# Fitting an antibody to the strands of a Tulasnella DRBM protein

A site built mostly from β-strands offers a binder little depth to grip. This one, on a DRBM domain-containing protein from Tulasnella sp. JGI-2019a, mixes greasy, polar and charged side chains, so an antibody Fv must cover the first kind without leaving the others short of partners. All structures and binding outcomes here are computational estimates, and none has been measured.

Target sequence: MPQADGFIQLIIPLTLLVTQPRWFTQVHNFAKRRWIDIHVVNVPEGPRHAEVWTSTIIIRDVRTDALVQCAGSMHSATGATKRSAQDAASYLALVALGVTQ

Starting Fv: VH: EVQLVESGGGLVQPGGSLRLSCAASGFTISSYGMHWVRQAPGKGLEWVAATWTGPGYITYADSVKGRFTISADTSKNTAYLQMNSLRAEDTAVYYCARSTPRILHALDYWGQGTLVTVSS VL: DIQMTQSPSSLSASVGDRVTITCRASQSINNNLAWYQQKPGKAPKLLIYSASSLQSGVPSRFSGSRSGTDFTLTISSLQPEDFATYYCQQAYKGTTFGQGTKVEIK

Modelled complex:
């Protein structure tokens, strides 16, 4: 766990200068708070010098009745890197959860 | 060339057990979802079970929970279906199939199936 | 569980006809819908994935579309080799097949 007070002060100014936090970080934070239970699968395909990544966020369970239809759902997206695929799949999961548009 | 070959089907009495195998070639099963789908004579397709061996994610149809166990051995590139407490309604051709997230978990390659007959 | 209600259960058509098969999901499944063709004694073959994407090697007379929770497989001009049974499949939450549609020669 990072040094919370000092780390927060350093991060807040930089975060205000970027457009928004990464989508996977937000999904991860929801899982850490036990608001959702997730499973993440990342799969590369194609030749090693031109791999395409697909990430799947499985929402295994949700902690609120309003989102019970999301339990068990799969959200997949592709990207040139594992990170970009995860962020795109996380965005789809957050849309399904009603957290973002 | 992607290929899936099922084996282990046969005639078994009610209450008996069988183990089906799905030998995969042309791809590494650890990177894919491996599925069992069955079809009773003259009937439609019924999904049975799936495993993603990399993350260890396993799911079952309600009709087989507690009786069937899906597994995989990545060193042999083979998926398995252990079927216990078999019933007459389990009689079907059992297909092995694979999925990948890129096609939103559609089943792009199938084996030719192995027949399981549960009869007295 | 998500139910997939496929219709019609069977139809008769002539070579050259436009054929439409529908599948309705009991809840939203986004585009996580695939279509399969199965001929007697054979394994199913993937035709359409992601509701509307044509699988490699499948003729362009096959197409898929979505309107909400209603999905349609269309064969624009039926050929002799298209007489088969067709299944839809959702993969949004678990995996569920429709009951199938048998396409027969009129």
């Amino acid at each position: 766990m990072p040094q919370a007070d000092g780390f927060i002060q350093l991060i807040i100014p930089l975060t205000l200068l970027v457009t928004q936090p990464r989508w996977f970080t937000q999904v991860h934070n929801f899982a850490k708070r036990r608001w959702i239970d997730i499973h993440v699968v990342n799969v590369p395909e194609g030749p090693r010098h031109a791999e395409v990544w697909t990430s799947t966020i499985i929402i295994r369970d949700v902690r609120t009745d309003a989102l019970v239809q999301c339990a068990g759902s799969m959200h997949s997206a592709t990207g040139a890197t594992k990170r970009s695929a995860q962020d795109a799949a996380s965005y789809l999961a957050l849309v399904a959860l009603g957290v973002t548009q | 060339e992607v290929q899936l070959v099922e084996s282990g089907g046969g005639l078994v009495q009610p209450g008996g057990s069988l183990r089906l195998s799905c030998a995969a070639s042309g791809f590494t099963i650890s990177s894919y979802g491996m599925h069992w789908v069955r079809q009773a004579p003259g009937k439609g397709l019924e999904w049975v079970a799936a495993t993603w061996t990399g993350p260890g994610y396993i799911t079952y149809a309600d009709s087989v929970k507690g009786r069937f166990t899906i597994s995989a051995d990545t060193s042999k590139n083979t998926a398995y279906l252990q079927m216990n407490s078999l019933r007459a309604e389990d009689t079907a051709v059992y297909y092995c199939a694979r999925s990948t997230p890129r096609i939103l978990h559609a089943l792009d390659y199938w084996g030719q199936g192995t027949l399981v007959t549960v009869s007295s | 569980d998500i139910q997939m209600t496929q219709s019609p259960s069977s139809l008769s058509a002539s070579v050259g006809d436009r054929v439409t098969i529908t599948c309705r999901a009991s809840q939203s499944i986004n585009n996580n819908l695939a279509w399969y063709q199965q001929k007697p004694g054979k394994a199913p073959k993937l035709l359409i994935y992601s509701a509307s994407s044509l699988q490699s090697g499948v003729p362009s007379r096959f197409s898929g579309s979505r309107s909400g929770t209603d999905f349609t497989l269309t064969i624009s001009s039926l050929q002799p080799e298209d007489f088969a049974t067709y299944y839809c499949q959702q993969a949004y939450k678990g995996t569920t097949f429709g009951q199938g549609t048998k396409v027969e020669i009129k």

Numbering is sequential along each chain. Antibody residues carry a VH or VL label, and unlabelled residues belong to the target. Each candidate is built on and compared with the incumbent, the best design so far.

## 1. VH Pro101Ile and VL Gly94Tyr

VH Pro101, in CDR-H3, rests against Val43 and Thr54, while VL Gly94, in CDR-L3, grazes Gly72. Predicted binding is much weaker. No reliable complex emerges. Proline restricts a backbone and glycine frees it, so either substitution could reshape its loop.

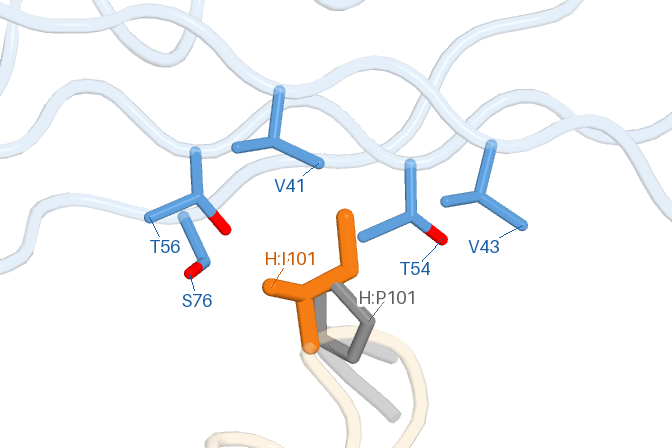
VH Pro101Ile near Val43 and Thr54, with the old side chain gray, the new one orange and target residues blue. Here and below, any dashes link polar atoms that lie close in one sampled model; the text goes by what most predictions agree on, which may be fewer bonds.

## 2. VH Ser31Gly and VH Arg102Asn

VH Ser31, in CDR-H1, brushes Val43, and VH Arg102 forms a salt bridge with Glu45. This candidate comes out far behind in the prediction. Its placement is uncertain, but short, neutral asparagine cannot reproduce the charge pair, a plausible cause.

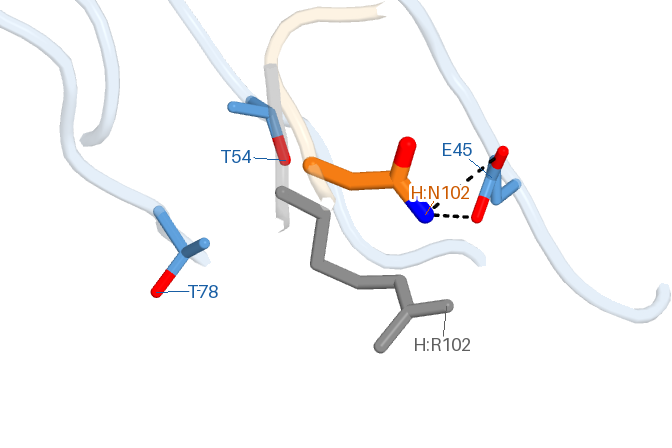
VH Arg102Asn with Glu45, Thr54 and Thr78.

## 3. VH Ser31Asn and VH Gly56Ala

VH Ser31 lies lightly against Val43, and VH Gly56, in CDR-H2, has no consistent partner. The predicted effect is positive, making this the incumbent. VH Asn31 still only brushes Val43, VH Ala56 just reaches His39, and VH Pro55 leaves Val41. Alanine may steady the loop, though either substitution could be responsible.

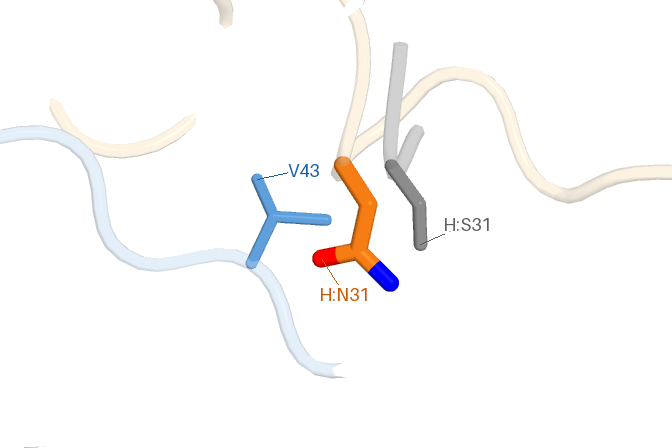
VH Ser31Asn beside Val43.

## 4. VH Thr100Asp and VL Ala91Ser

VH Thr100 skims Val43 and Glu45, as VL Ala91 does Met74. The pair is predicted to bind much worse. The model cannot place it confidently; an aspartate close to Glu45 may be repelled.

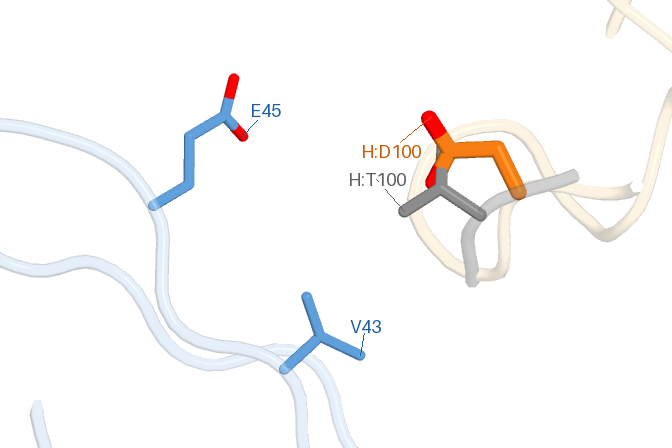
VH Thr100Asp with Val43 and Glu45.

## 5. VH Pro55Val and VL Tyr92Phe

VH Pro55 touches His39 and hydrogen-bonds to it through its backbone. VL Tyr92 lies against Ser73 and His75, sharing a backbone-to-backbone hydrogen bond with Met74. Predicted binding is far weaker. Without a dependable structure, the lost proline ring and the lost tyrosine hydroxyl both remain suspects.

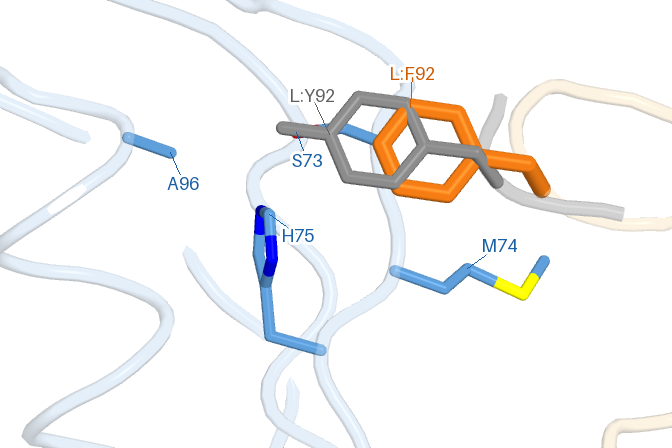
VL Tyr92Phe with Ser73, Met74 and His75.

## 6. VH Thr53Ser and VL Asn32Met

VH Thr53 makes no lasting contact, and VL Asn32, in CDR-L1, grazes Met74. The candidate comes out ahead in the prediction and becomes the incumbent. VH Ser53 brushes His39 and Val41, while VL Met32 remains at the fringe of Met74.

More happens nearby: VH Tyr32 hydrogen-bonds to Glu45, VH Trp52 meets Met74, and VH Ala56 settles on His39. VH Pro55 loses its packing on His39, and VH Pro101 leaves Val43. The benefit may therefore come from a resettling of the loops.

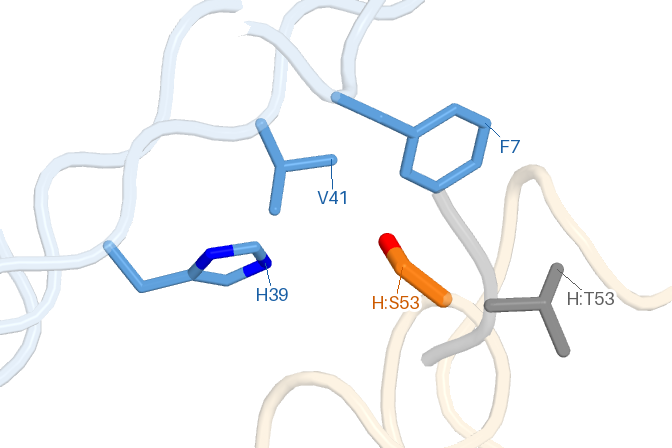
VH Thr53Ser near His39 and Val41.

## 7. VH Ala56Asp and VL Tyr92Phe

VH Ala56 sits against His39 and makes a backbone hydrogen bond to Arg60; VL Tyr92 lines Ser73 through His75. The predicted effect is negative. VL Phe92 keeps the tyrosine's contacts, whereas VH Asp56 keeps His39 but loses the Arg60 bond. That may be the cost, and it shows that a nearby arginine does not guarantee an acid a salt bridge.

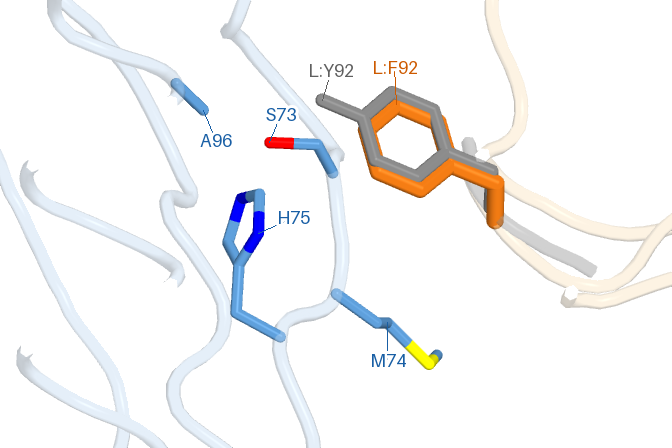
VL Tyr92Phe alongside Ser73, Met74 and His75.

## 8. VH Ala56Gly and VH Thr100Phe

VH Ala56 engages His39 and Arg60, while VH Thr100 hardly reaches Glu45. Predicted binding is weaker. VH Gly56 only skims its partners, and VH Phe100 presses on Glu45, which loses its bond to VH Tyr32. A nonpolar ring is probably a poor exchange for a hydrogen bond to a carboxylate.

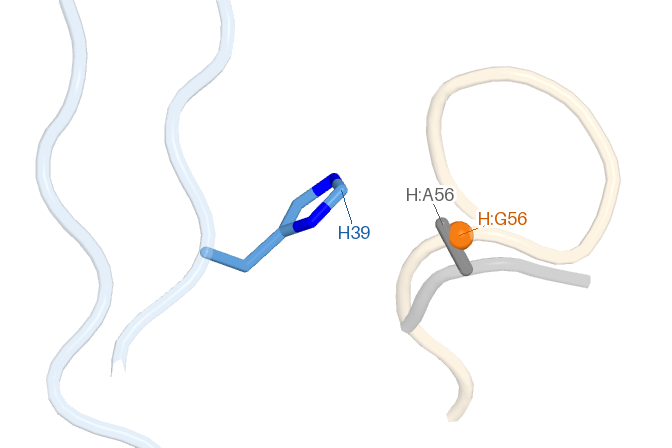
VH Ala56Gly beside His39.

## 9. VH Tyr32Val and VH Arg102Tyr

Both original residues hold Glu45, VH Tyr32 by a hydrogen bond and VH Arg102 by a salt bridge. This candidate is predicted to bind worse. VH Val32 has no stable contact, and VH Tyr102 covers Glu45 without balancing its charge. VL Met32 closes on Met74 as VH Asn31 slips from Val43, but the two lost polar links likely matter more.

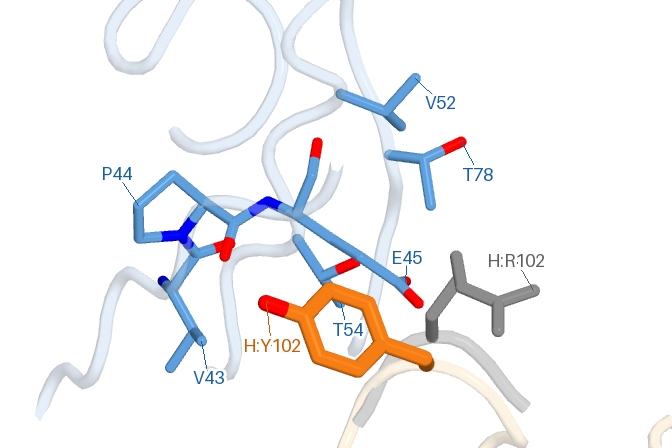
VH Arg102Tyr with Val43, Glu45 and Thr54.

## 10. VH Arg102Gly and VL Met32Thr

VH Arg102 pairs with Glu45, and VL Met32 brushes Met74. The predicted effect is strongly negative. VH Gly102 merely grazes Thr54, VL Thr32 has no regular partner, and the VH Tyr32 bond disappears. Leaving Glu45 without either polar partner is again the likeliest explanation.

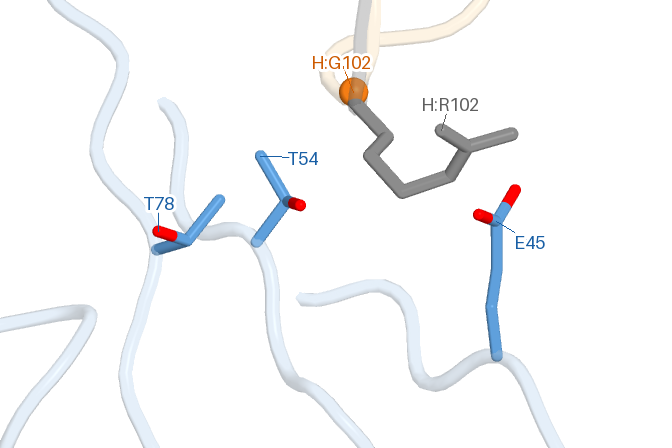
VH Arg102Gly with Glu45, Thr54 and Thr78.

## 11. VH Pro101Thr and VL Tyr92Trp

VH Pro101 rests on Thr54, and VL Tyr92 runs along Ser73 through His75. The pair falls far behind in the prediction. No trustworthy arrangement is found. CDR-H3 may need proline's rigidity, or tryptophan may be too bulky beside the strand.

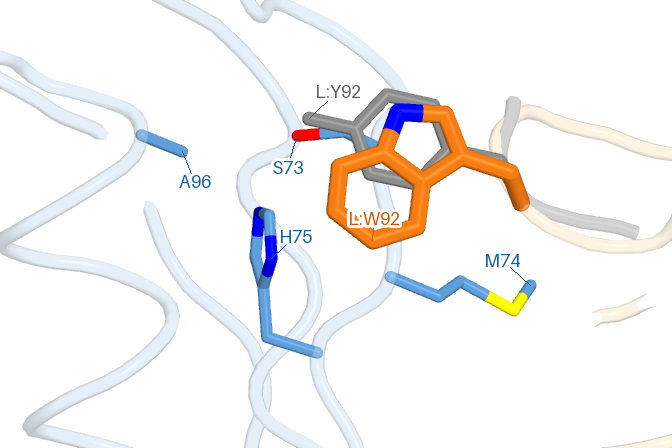
VL Tyr92Trp with Ser73, Met74 and His75.

## 12. VL Ala91Thr and VL Gly94Asp

VL Ala91 and VL Gly94 lightly touch Met74 and Gly72, respectively. Predicted binding is weaker. Their replacements touch just as lightly, but VH Asn31 loses Val43, VH Tyr32 its Glu45 bond, and VH Ala56 its packing on His39. VH Pro101 regains Val43. A change in CDR-L3 may thus shift how the whole Fv sits.

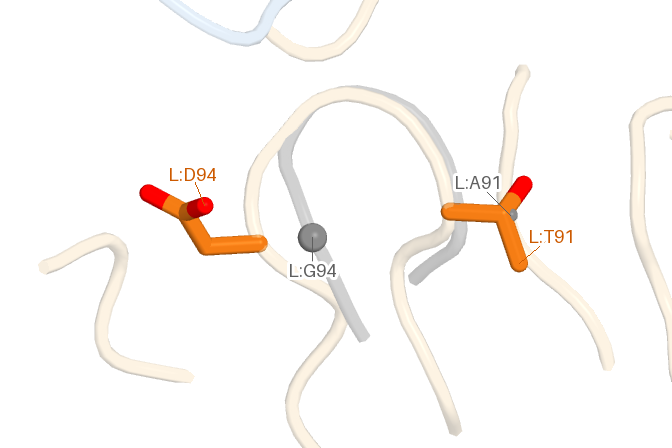
VL Ala91Thr and VL Gly94Asp, with no target residue near enough to draw.

## 13. VH Ala56Gly and VL Met32Leu

VH Ala56 contacts His39 and Arg60, and VL Met32 skims Met74. The design is predicted to bind much worse. VH Gly56 retains the Arg60 bond but loses His39, while VL Leu32 still skims Met74. VH Pro101 displaces VH Asn31 on Val43, and VH Tyr32 releases Glu45. Together with candidate 8, this suggests that alanine's methyl helps seat the heavy chain.

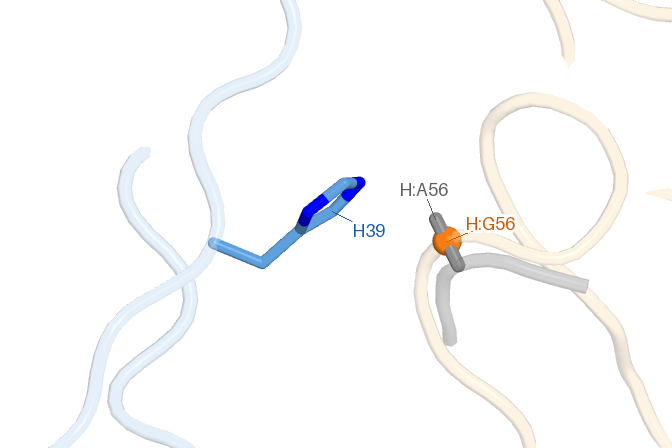
VH Ala56Gly next to His39.

## 14. VL Lys93Ile and VL Gly94Asn

VL Lys93 hydrogen-bonds to the backbones of Gln69 and Ala71 and lies over Gly72, which VL Gly94 grazes. Predicted binding is stronger, and this candidate becomes the incumbent. VL Ile93 gives up those bonds and covers Gly72 and Ser73, while VL Asn94 stays peripheral. Hydrogen bonds from an exposed lysine compete with water, so compact nonpolar packing may be worth more, although asparagine could also contribute.

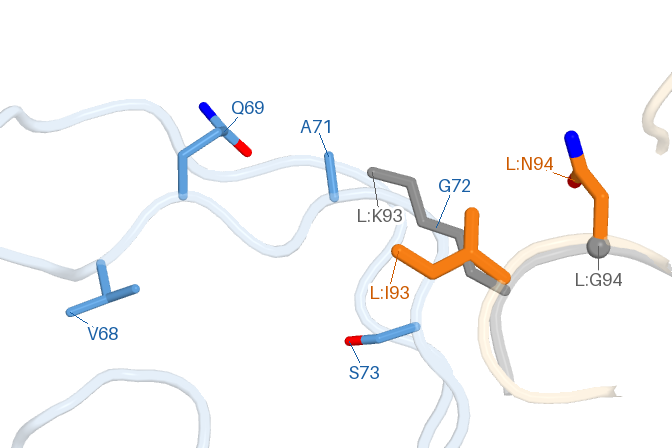
VL Lys93Ile and VL Gly94Asn near Gln69, Ala71, Gly72 and Ser73.

## 15. VH Ser99Asp and VH Ile103Val

Neither original CDR-H3 residue touches the target consistently. The predicted effect is negative. The replacements make no regular contact either, so the interface contacts leave this result unexplained.

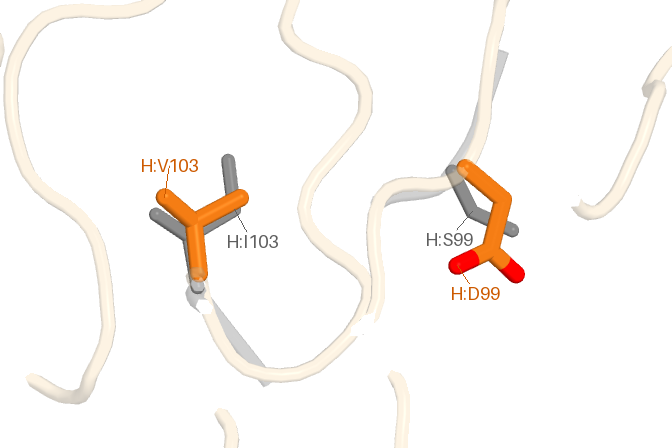
VH Ser99Asp and VH Ile103Val, with no target residue close enough to show.

## 16. VH Tyr57Glu and VH Arg102Ser

VH Tyr57 leans on Ile58 and Arg60, and VH Arg102 bridges to Glu45. The candidate comes out far behind in the prediction. It has no credible placement, plausibly because an aromatic surface and the salt bridge vanish together.

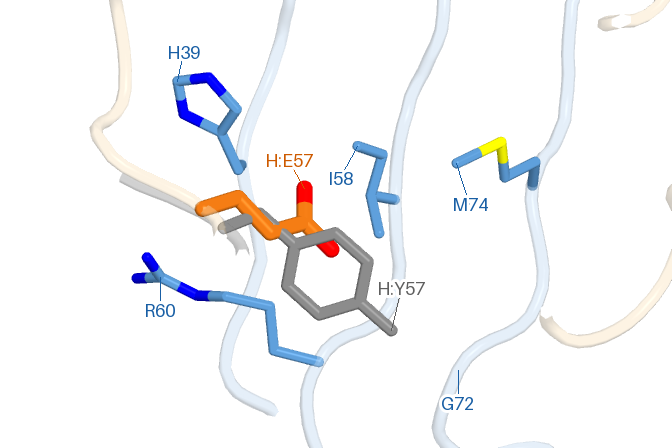
VH Tyr57Glu, overlaid on the earlier design's pose, with His39, Ile58 and Arg60.

## 17. VL Tyr92His and VL Ile93His

VL Tyr92 covers Ser73 and His75 and bonds to the Met74 backbone; VL Ile93 covers Gly72 and Ser73. Predicted binding is much weaker. VL His92 keeps only the backbone bond. VL His93 keeps its packing and adds hydrogen bonds to the Gln69 and Ala71 backbones, which apparently cannot make up for the lost tyrosine surface.

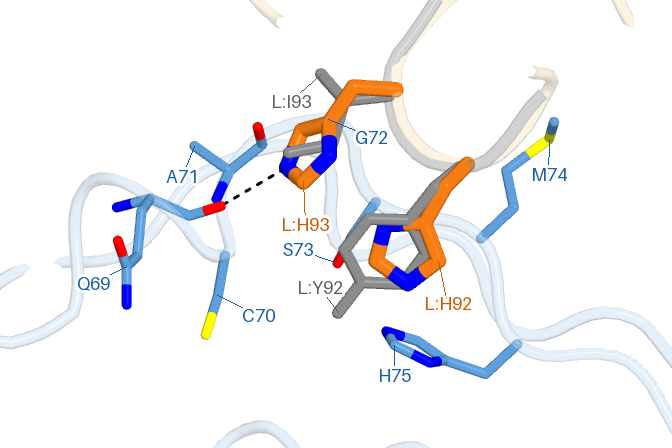
VL Tyr92His and VL Ile93His along Gln69 through His75.

## 18. VH Asn31Glu and VL Ile93Phe

VH Asn31 rests on Val43, and VL Ile93 on Gly72 and Ser73. This pair is predicted to bind far worse. VH Glu31 stays on Val43 and VL Phe93 spreads over Cys70 through Ser73, but VH Ser53 loses a hydrogen bond to His39. Charge against valine or an oversized ring may outweigh the wider contact.

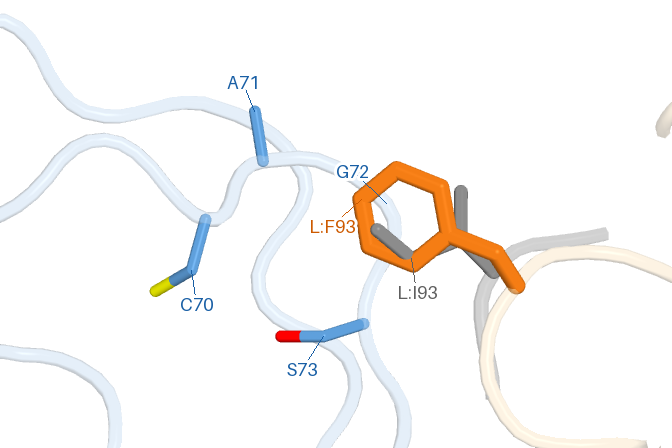
VL Ile93Phe with Cys70, Ala71, Gly72 and Ser73.

## What this target wants

Candidate 14 is the best design, with a confidently modelled interface and much stronger predicted binding than the start. It carries VH Ser31Asn, Thr53Ser and Gly56Ala, plus VL Asn32Met, Lys93Ile and Gly94Asn.

Final Fv: VH: EVQLVESGGGLVQPGGSLRLSCAASGFTISNYGMHWVRQAPGKGLEWVAATWSGPAYITYADSVKGRFTISADTSKNTAYLQMNSLRAEDTAVYYCARSTPRILHALDYWGQGTLVTVSS VL: DIQMTQSPSSLSASVGDRVTITCRASQSINNMLAWYQQKPGKAPKLLIYSASSLQSGVPSRFSGSRSGTDFTLTISSLQPEDFATYYCQQAYINTTFGQGTKVEIK

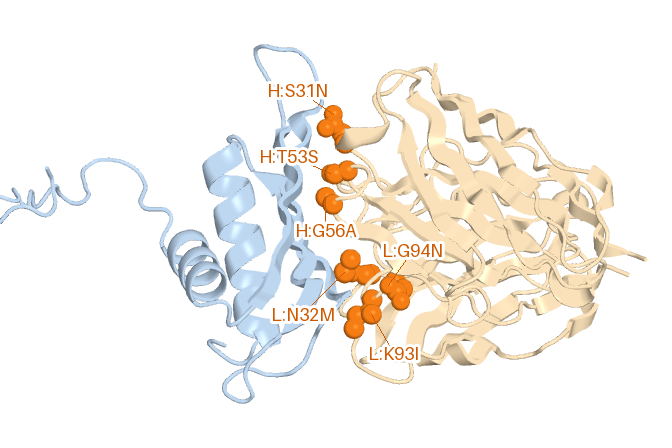
The final complex, with the target pale blue, the Fv pale orange and side chains that differ from the start as orange spheres.

Because substitutions come in pairs, preferences at single positions are inferences. The predictions favor a long, positive VH Arg102 opposite Glu45, with VH Pro101 on Thr54 and neutral VH Asn31 on Val43. Around His39 they favor small residues: VH Ser53 for a hydrogen bond, and VH Ala56 for packing and a backbone link to Arg60.

Rings provide the broader cover. VH Trp52 lies on Ile58 and Met74, VH Tyr57 on Ile58 and Arg60, and VH His105 on Thr56 and Met74 while bonding to Ser76; VH Trp52 and His105 remain untested. From Gly72 to His75, the predictions favor VL Tyr92, with its backbone bond to Met74, beside a compact nonpolar VL Ile93.

They disfavor removing the arginine, replacing VH Pro55 or Pro101, and changing VL Tyr92 to another ring. Every candidate that introduces an acidic residue also falls behind in the prediction, and extra contacts alone are no assurance of a better design.